# Tuning a minibinder against D-aminoacyl-tRNA deacylase

The target is D-aminoacyl-tRNA deacylase from Cellvibrio japonicus, an enzyme that removes D-amino acids from tRNA. Its binding site combines strand residues, including L4, Q6 and the stretch from M129 to N135, with loop residues such as Q78, D128 and P138.

Target sequence: MLGLIQRVRRASVEVDQQVVGEIDQGMLLLLGIQKTDTEASADKLIDKLLAYRLFADADNRMNCNLQQVDGGILVVSQFTLAADTKKGLRPSFSSAAPPAQAQQLYDYFVTQLRSRHAKVATGIFAADMQVSLVNDGPVTFMLEMD

Starting binder, 64 residues: STPQDEANMADAMRQLRLVARMMEGNPPGTRHREEFRVGRRDYVAIILVDEDGEAHITVTEVLN

A model of the two together, with the target as the first chain:
């Protein structure tokens, strides 16, 4: 399970020019679901997201996790590409989960995340989403759970 | 610009390419708009998925 994390001062997602999810300070999560992913993969990613010290303390050191700053998570599903393919070579989606499987595991992820954190916002799964954010740093990194 | 600002911009571009990578194959018109700062300068990056499923990055400095 792939999680690309961006530390934000604010973020939102629009579908059909309507805001369907938004947060202030927190993290934007671009969630990629692979065909080998399980509920255990989701649980591991949630554990890392909530524990990771991305936020500055009073001394401007990255010692605070999401809950310590009362931050939000904006979860945006992505259709993850296979890393080694380009247009015209072969299908680039060989590692991505089929849509129905991806939907089920996305719903599990969001449900589990909401059971453990209060400020959770989402996009719409598989929609043509317009994401906007103010990167706080910039700080961006990738997590991969098996 | 300073050498530190150039290094920070190069790192910001590397991070934007990671975002673009994750967006490839999404529906055409999928868009990511990101505001960020390097040194005292503000930037807007737009990543747009084209009709072929390729993500394209455009970065513009915001002038005051």
């Amino acid at each position: 399970m792939l999680g690309l994390i961006q530390r934000v001062r604010r973020a939102s997602v629009e579908v059909d020019q309507q805001v369907v999810g938004e947060i202030d300070q927190g993290m934007l999560l671009l969630l990629g679901i692979q065909k080998t992913d399980t509920e255990a993969s989701a649980d591991k990613l949630i554990d890392k997201l909530l524990a990771y010290r991305l936020f500055a303390d009073a001394d401007n050191r990255m010692n605070c996790n999401l809950q310590q700053v009362d931050g939000g998570i904006l979860v945006v599903s992505q259709f993850t590409l296979a890393a080694d393919t380009k247009k015209g070579l072969r299908p680039s989606f060989s590692s991505a989960a089929p849509p129905a499987q991806a939907q089920q595991l996305y719903d599990y992820f969001v449900t589990q995340l909401r059971s453990r954190h209060a400020k959770v916002a989402t996009g719409i799964f598989a929609a043509d989403m317009q994401v906007s954010l103010v990167n706080d740093g910039p700080v961006t990194f990738m997590l991969e759970m098996d | 610009s300073t050498p530190q600002d150039e290094a920070n911009m190069a790192d910001a571009m590397r991070q934007l390419r990671l975002v673009a990578r994750m967006m490839e194959g999404n529906p055409p018109g999928t868009r990511h708009r990101e505001e960020f700062r390097v040194g005292r300068r503000d930037y807007v990056a737009i990543i747009l998925v084209d009709e072929d499923g390729e993500a394209h990055i455009t970065v513009t400095e915001v002038l005051n």

Every structure here is computed, and every verdict on binding comes from a prediction rather than a measurement. Each mutant is made from, and compared with, the best design so far, called the working design.

## E34→L

Problem: What does E34→L do in the binder's first strand?

Solution: The mutant is predicted to bind worse and is dropped. Glutamate hydrogen-bonds to target Q6 and N135 and rests against L133 and N135. Leucine keeps only the L133 contact. Binder H32 gains some packing, apparently too little to replace the polar bonds.

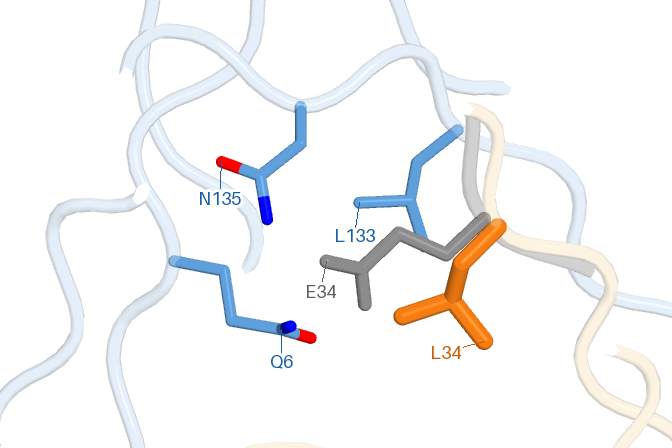
E34→L beside target Q6, L133 and N135, with the old side chain gray, the new one orange and target residues blue. Throughout, dashed lines are the polar contacts of just the one model drawn; some don't hold up in repeat predictions, and the text doesn't count them.

## A12→P

Problem: How does A12→P fare in the binder's first helix?

Solution: Predicted binding is weaker. Alanine only grazes target P138, and the proline mutant cannot be placed reliably. Proline lacks a backbone NH and may distort the helix.

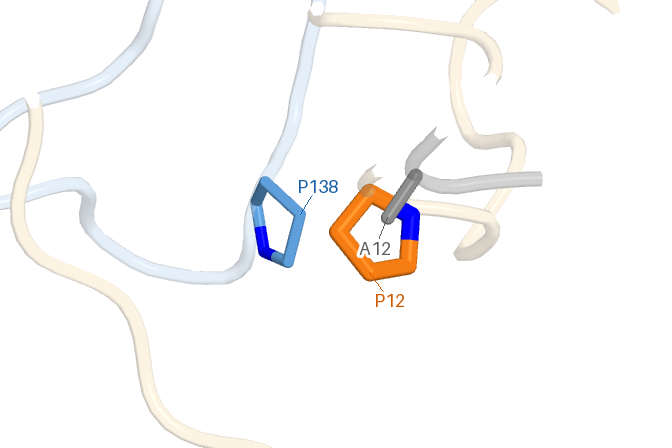
A12→P near target P138.

## E35→T

Problem: What follows from E35→T in the first strand?

Solution: The predicted effect is strongly negative. Binder E35 pairs its backbone with target L133 and N135 and lies against V134. Threonine generally suits strands, yet this mutant has no trustworthy pose, so the cause is uncertain.

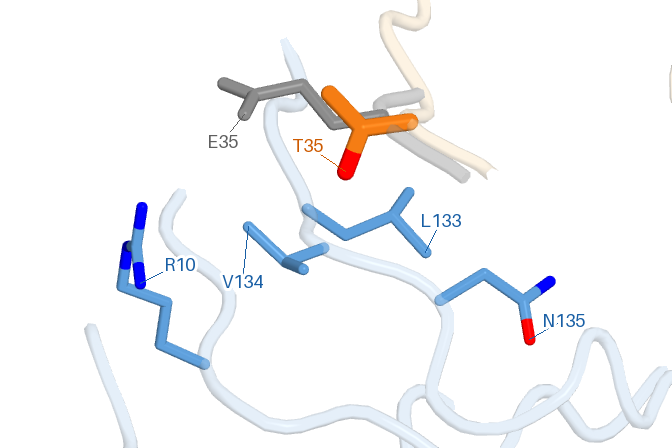
E35→T overlaid on the earlier pose, with target R10, L133, V134 and N135.

## F36→W

Problem: What happens when F36→W enlarges an aromatic ring in the same strand?

Solution: The mutant is predicted to bind more weakly. Tryptophan presses against target N135, which phenylalanine only brushes. Binder E35 gains a backbone hydrogen bond to that residue, but E34 loses its packing there, so the larger ring may disturb a useful neighbor.

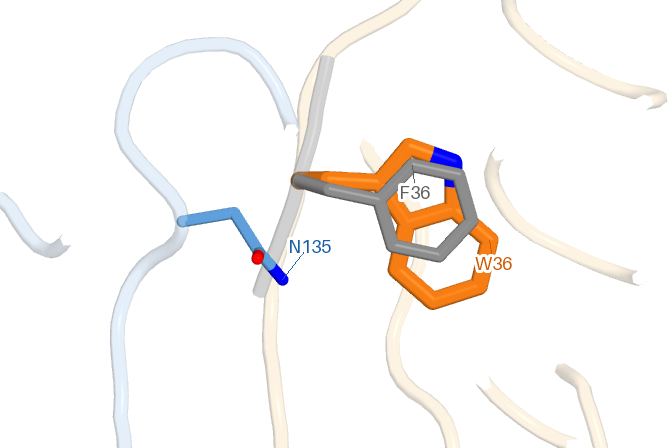
F36→W beside target N135.

## N26→S

Problem: How does N26→S, in the loop after the first helix, affect binding?

Solution: This mutant is predicted to bind better and becomes the working design. Serine keeps the hydrogen bond to target Q78 while giving up one to the F79 backbone. Elsewhere, binder F36 settles against target P138. A smaller polar residue may let the binder seat more comfortably.

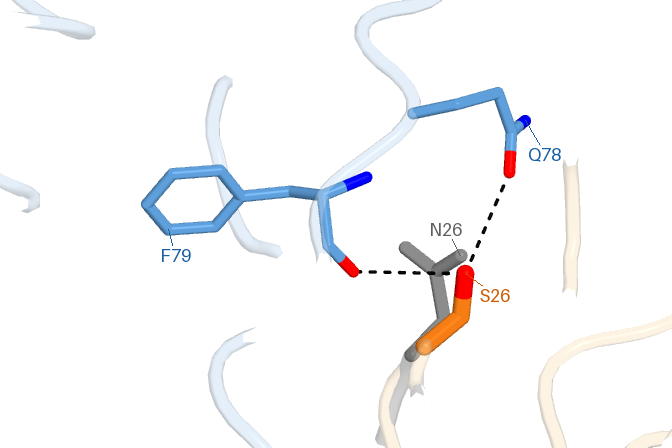
N26→S with target Q78 and F79.

## E35→S

Problem: What does E35→S do to the first strand's fit?

Solution: Predicted binding is weaker, so glutamate stays. Serine preserves the backbone pairing with target L133 and N135 and the V134 contact, leaving the loss unexplained. Both serine and threonine remove a negative charge near target R10, which might matter, although no salt bridge is seen.

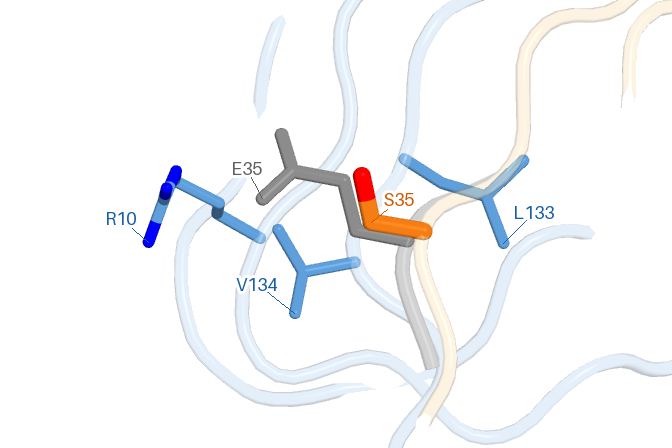
E35→S with target R10, L133 and V134.

## R21→K/T30→N

Problem: What comes of combining R21→K in the first helix with T30→N in the first strand?

Solution: The pair is predicted to bind more tightly, and both mutations enter the working design. Lysine just reaches target L81, whereas arginine has no lasting contact. Asparagine keeps threonine's backbone hydrogen bond to target D128, adds packing there and bonds to the M129 backbone. This mutant alone cannot apportion the credit.

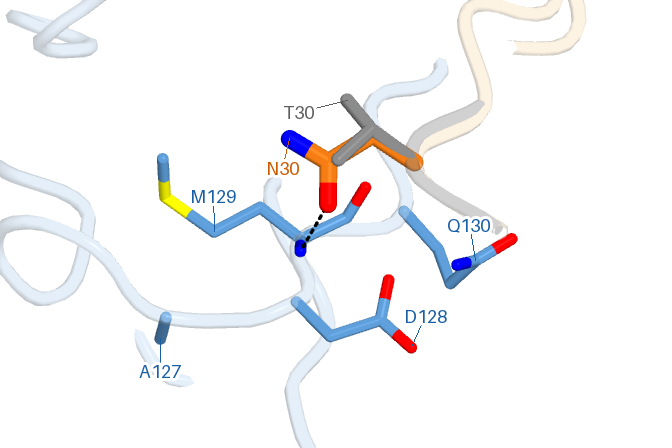
T30→N with target A127, D128, M129 and Q130.

## N30→T

Problem: What happens if N30→T restores threonine while binder K21 stays?

Solution: The predicted effect is negative, so asparagine is retained. Position 30 loses its packing against target D128 and its bond to M129. Binder P27 picks up a D128 contact, while Q15 loses one with target P138. The reversal isolates a benefit from asparagine, probably because its amide reaches the target backbone.

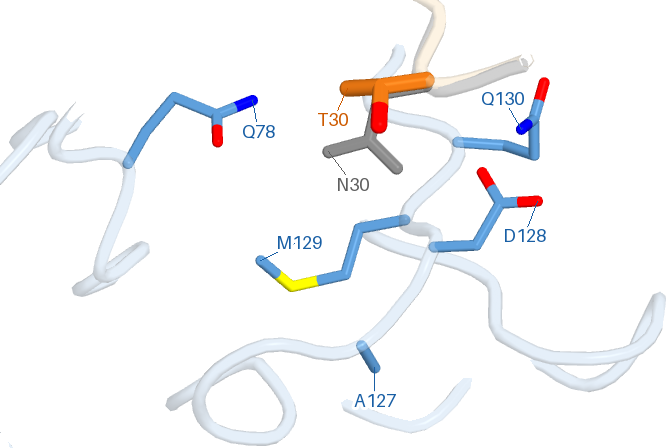
N30→T with target Q78, A127, D128, M129 and Q130.

## S26→E

Problem: How does the binder's loop respond to S26→E?

Solution: The mutant is predicted to bind far worse. Glutamate touches target Q78 but loses serine's hydrogen bond to it. Since asparagine and serine both make that bond, the position seems to favor a short, neutral hydrogen-bonding group.

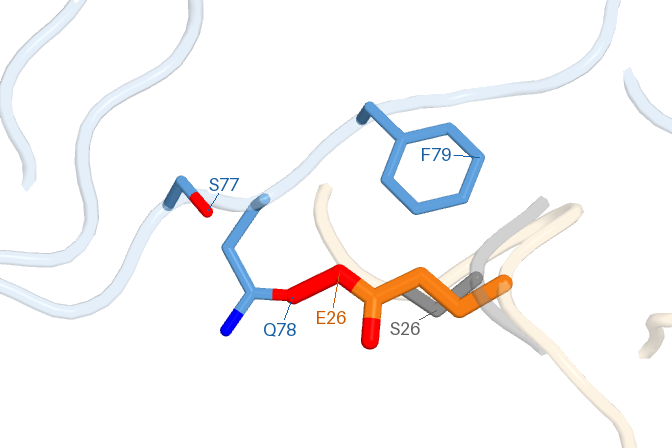
S26→E with target S77, Q78 and F79.

## L18→R

Problem: What is the effect of L18→R in the first helix?

Solution: Predicted binding is much weaker. Leucine sits at the edge of contact with target L4, and with arginine no dependable pose emerges. A long, charged side chain may suit this hydrophobic neighborhood poorly, or upset the binder's own packing.

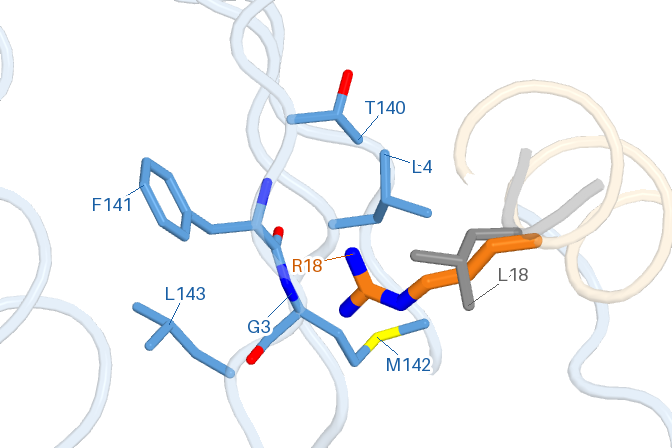
L18→R overlaid on the earlier pose, with target L4, T140, F141 and M142.

## R31→Q/R33→H

Problem: What does R31→Q/R33→H do in the first strand?

Solution: Together they have a large negative predicted effect. Binder R31 pairs its backbone with target M129 and V131 and leans on Q130, while R33 pairs with V131 and L133. The mutant's placement is uncertain. Side chains may help sustain this backbone pairing, but neither mutation can be blamed individually.

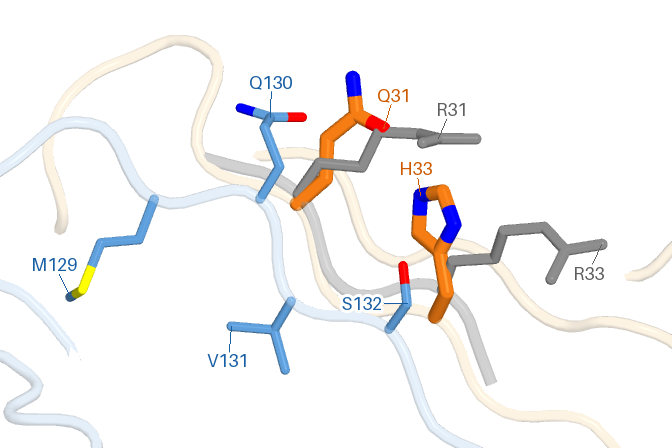
R31→Q/R33→H overlaid on the earlier pose, with target M129, Q130, V131 and S132.

## M22→H

Problem: How does M22→H fare in the first helix?

Solution: It is predicted to bind much more weakly. Methionine nestles among target L2, L4, L30, Q78 and M142, whereas histidine yields no convincing complex. A rigid, polar ring probably cannot replace a flexible, nonpolar chain in this largely hydrophobic patch.

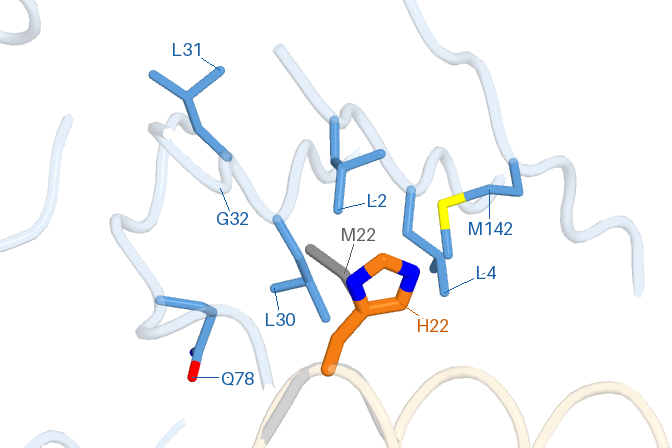
M22→H overlaid on the earlier pose, with target L2, L4, L30, Q78 and M142.

## E34→R

Problem: What follows when E34→R reverses a charge in the first strand?

Solution: Predicted binding is far weaker, and the pose becomes unreliable. Glutamate's carboxylate can accept hydrogen bonds from the amides of target Q6 and N135. Arginine is longer and donates such bonds, so it likely cannot reproduce that arrangement.

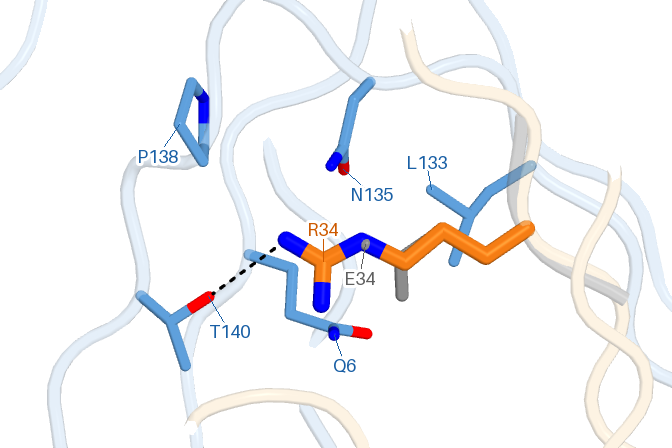
E34→R with target Q6, L133, N135, P138 and T140.

## G25→E

Problem: What does adding a side chain with G25→E do in the binder's loop?

Solution: The mutant is predicted to bind worse. Glycine skims target F79 and F93, while glutamate contacts T80 and bonds to it through its own backbone. Binder M22 and N30 gain contacts too, but G29 and N30 lose backbone hydrogen bonds to target Q130 and D128. The loop may shift at the strand's expense.

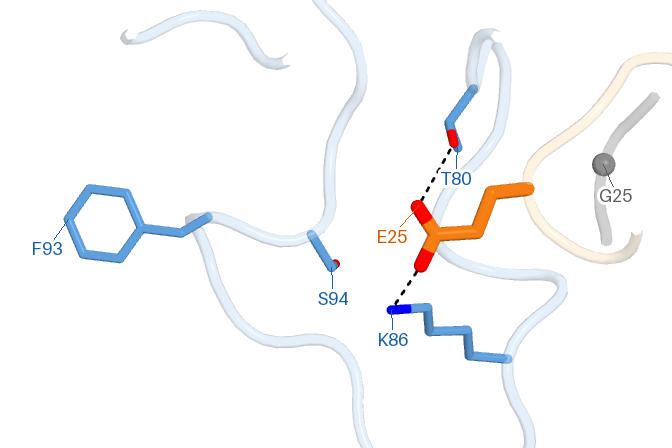
G25→E with target T80, K86, F93 and S94.

## E34→Y

Problem: How does E34→Y perform in the first strand?

Solution: The predicted effect is strongly negative. Tyrosine bonds to target Q6 and touches Q6 and L133, but loses N135. Binder H32 gives up its Q6 bond and L133 contact for packing on target L30 and V131. No replacement tried at position 34 shows bonds to both amides, suggesting that this bridge is what matters.

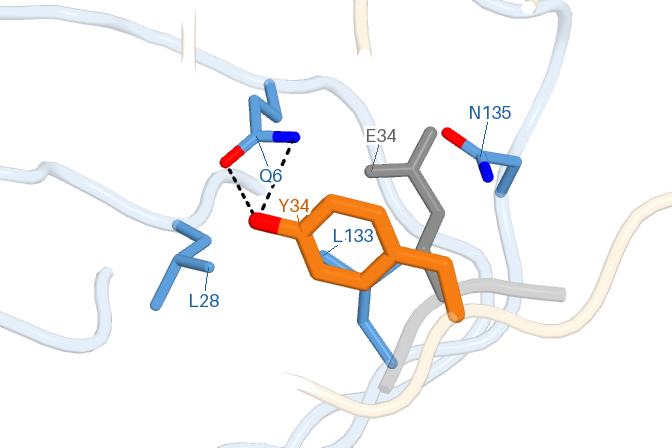
E34→Y with target Q6, L28, L133 and N135.

## T60→E

Problem: What does T60→E do in the binder's third strand?

Solution: The mutant is predicted to bind better and becomes the working design. Neither threonine nor glutamate makes sustained contact with the target. Binder Q15 gains packing against target V139, but how the mutation helps is unclear.

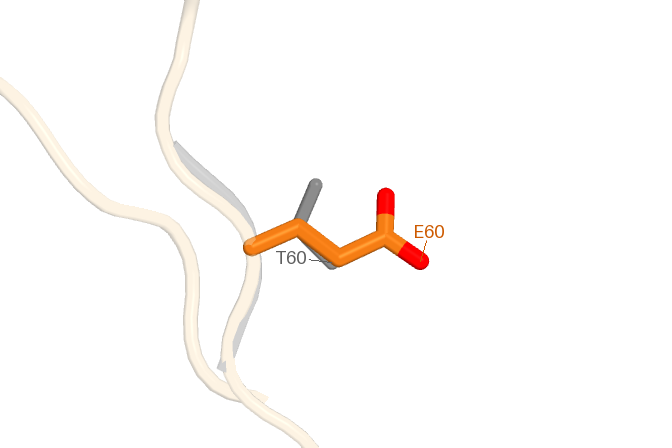
T60→E, with no target residue close enough to draw.

## What the target wants from a binder

The best design carries R21→K/N26→S/T30→N/T60→E. It is predicted to bind far better than the starting binder, and its modelled interface is confident.

Final sequence: STPQDEANMADAMRQLRLVAKMMEGSPPGNRHREEFRVGRRDYVAIILVDEDGEAHITVEEVLN

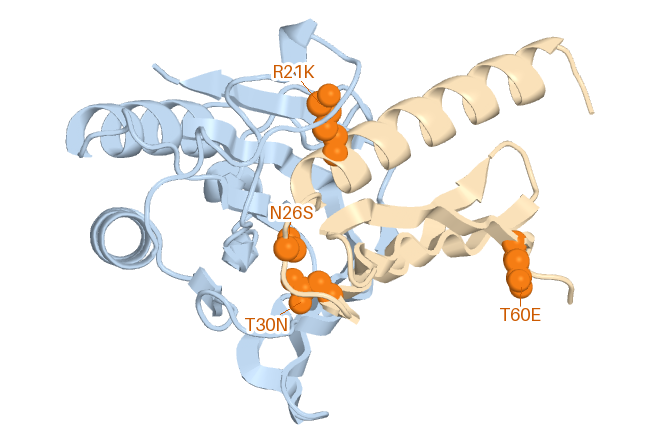
The final complex, with the target pale blue, the binder pale orange and side chains changed from the start as orange spheres.

The predictions favor a binder strand that pairs, through R31, R33 and E35, with the target backbone from M129 to N135. Along that strand, they favor asparagine at 30 to reach target M129 and glutamate at 34 to bridge target Q6 and N135. Glutamate is also preferred at 35, and phenylalanine over tryptophan at 36.

In the binder's helix, flexible, nonpolar M22 fills the patch around target L2, L4, L30 and M142, with L18 and V19 nearby. Binder Q15 hydrogen-bonds to target P138, V139 and T140, though it is never varied. The loop does best with glycine at 25 and a small serine at 26 bonding to target Q78. Glutamate at 60 is favored for reasons that remain unclear.

The predictions disfavor proline at helix position 12, charged or polar replacements at 18 and 22, glutamate at 25 or 26, and exchanging both strand arginines for glutamine and histidine. New contacts tend not to pay when they cost the strand its hydrogen bonds.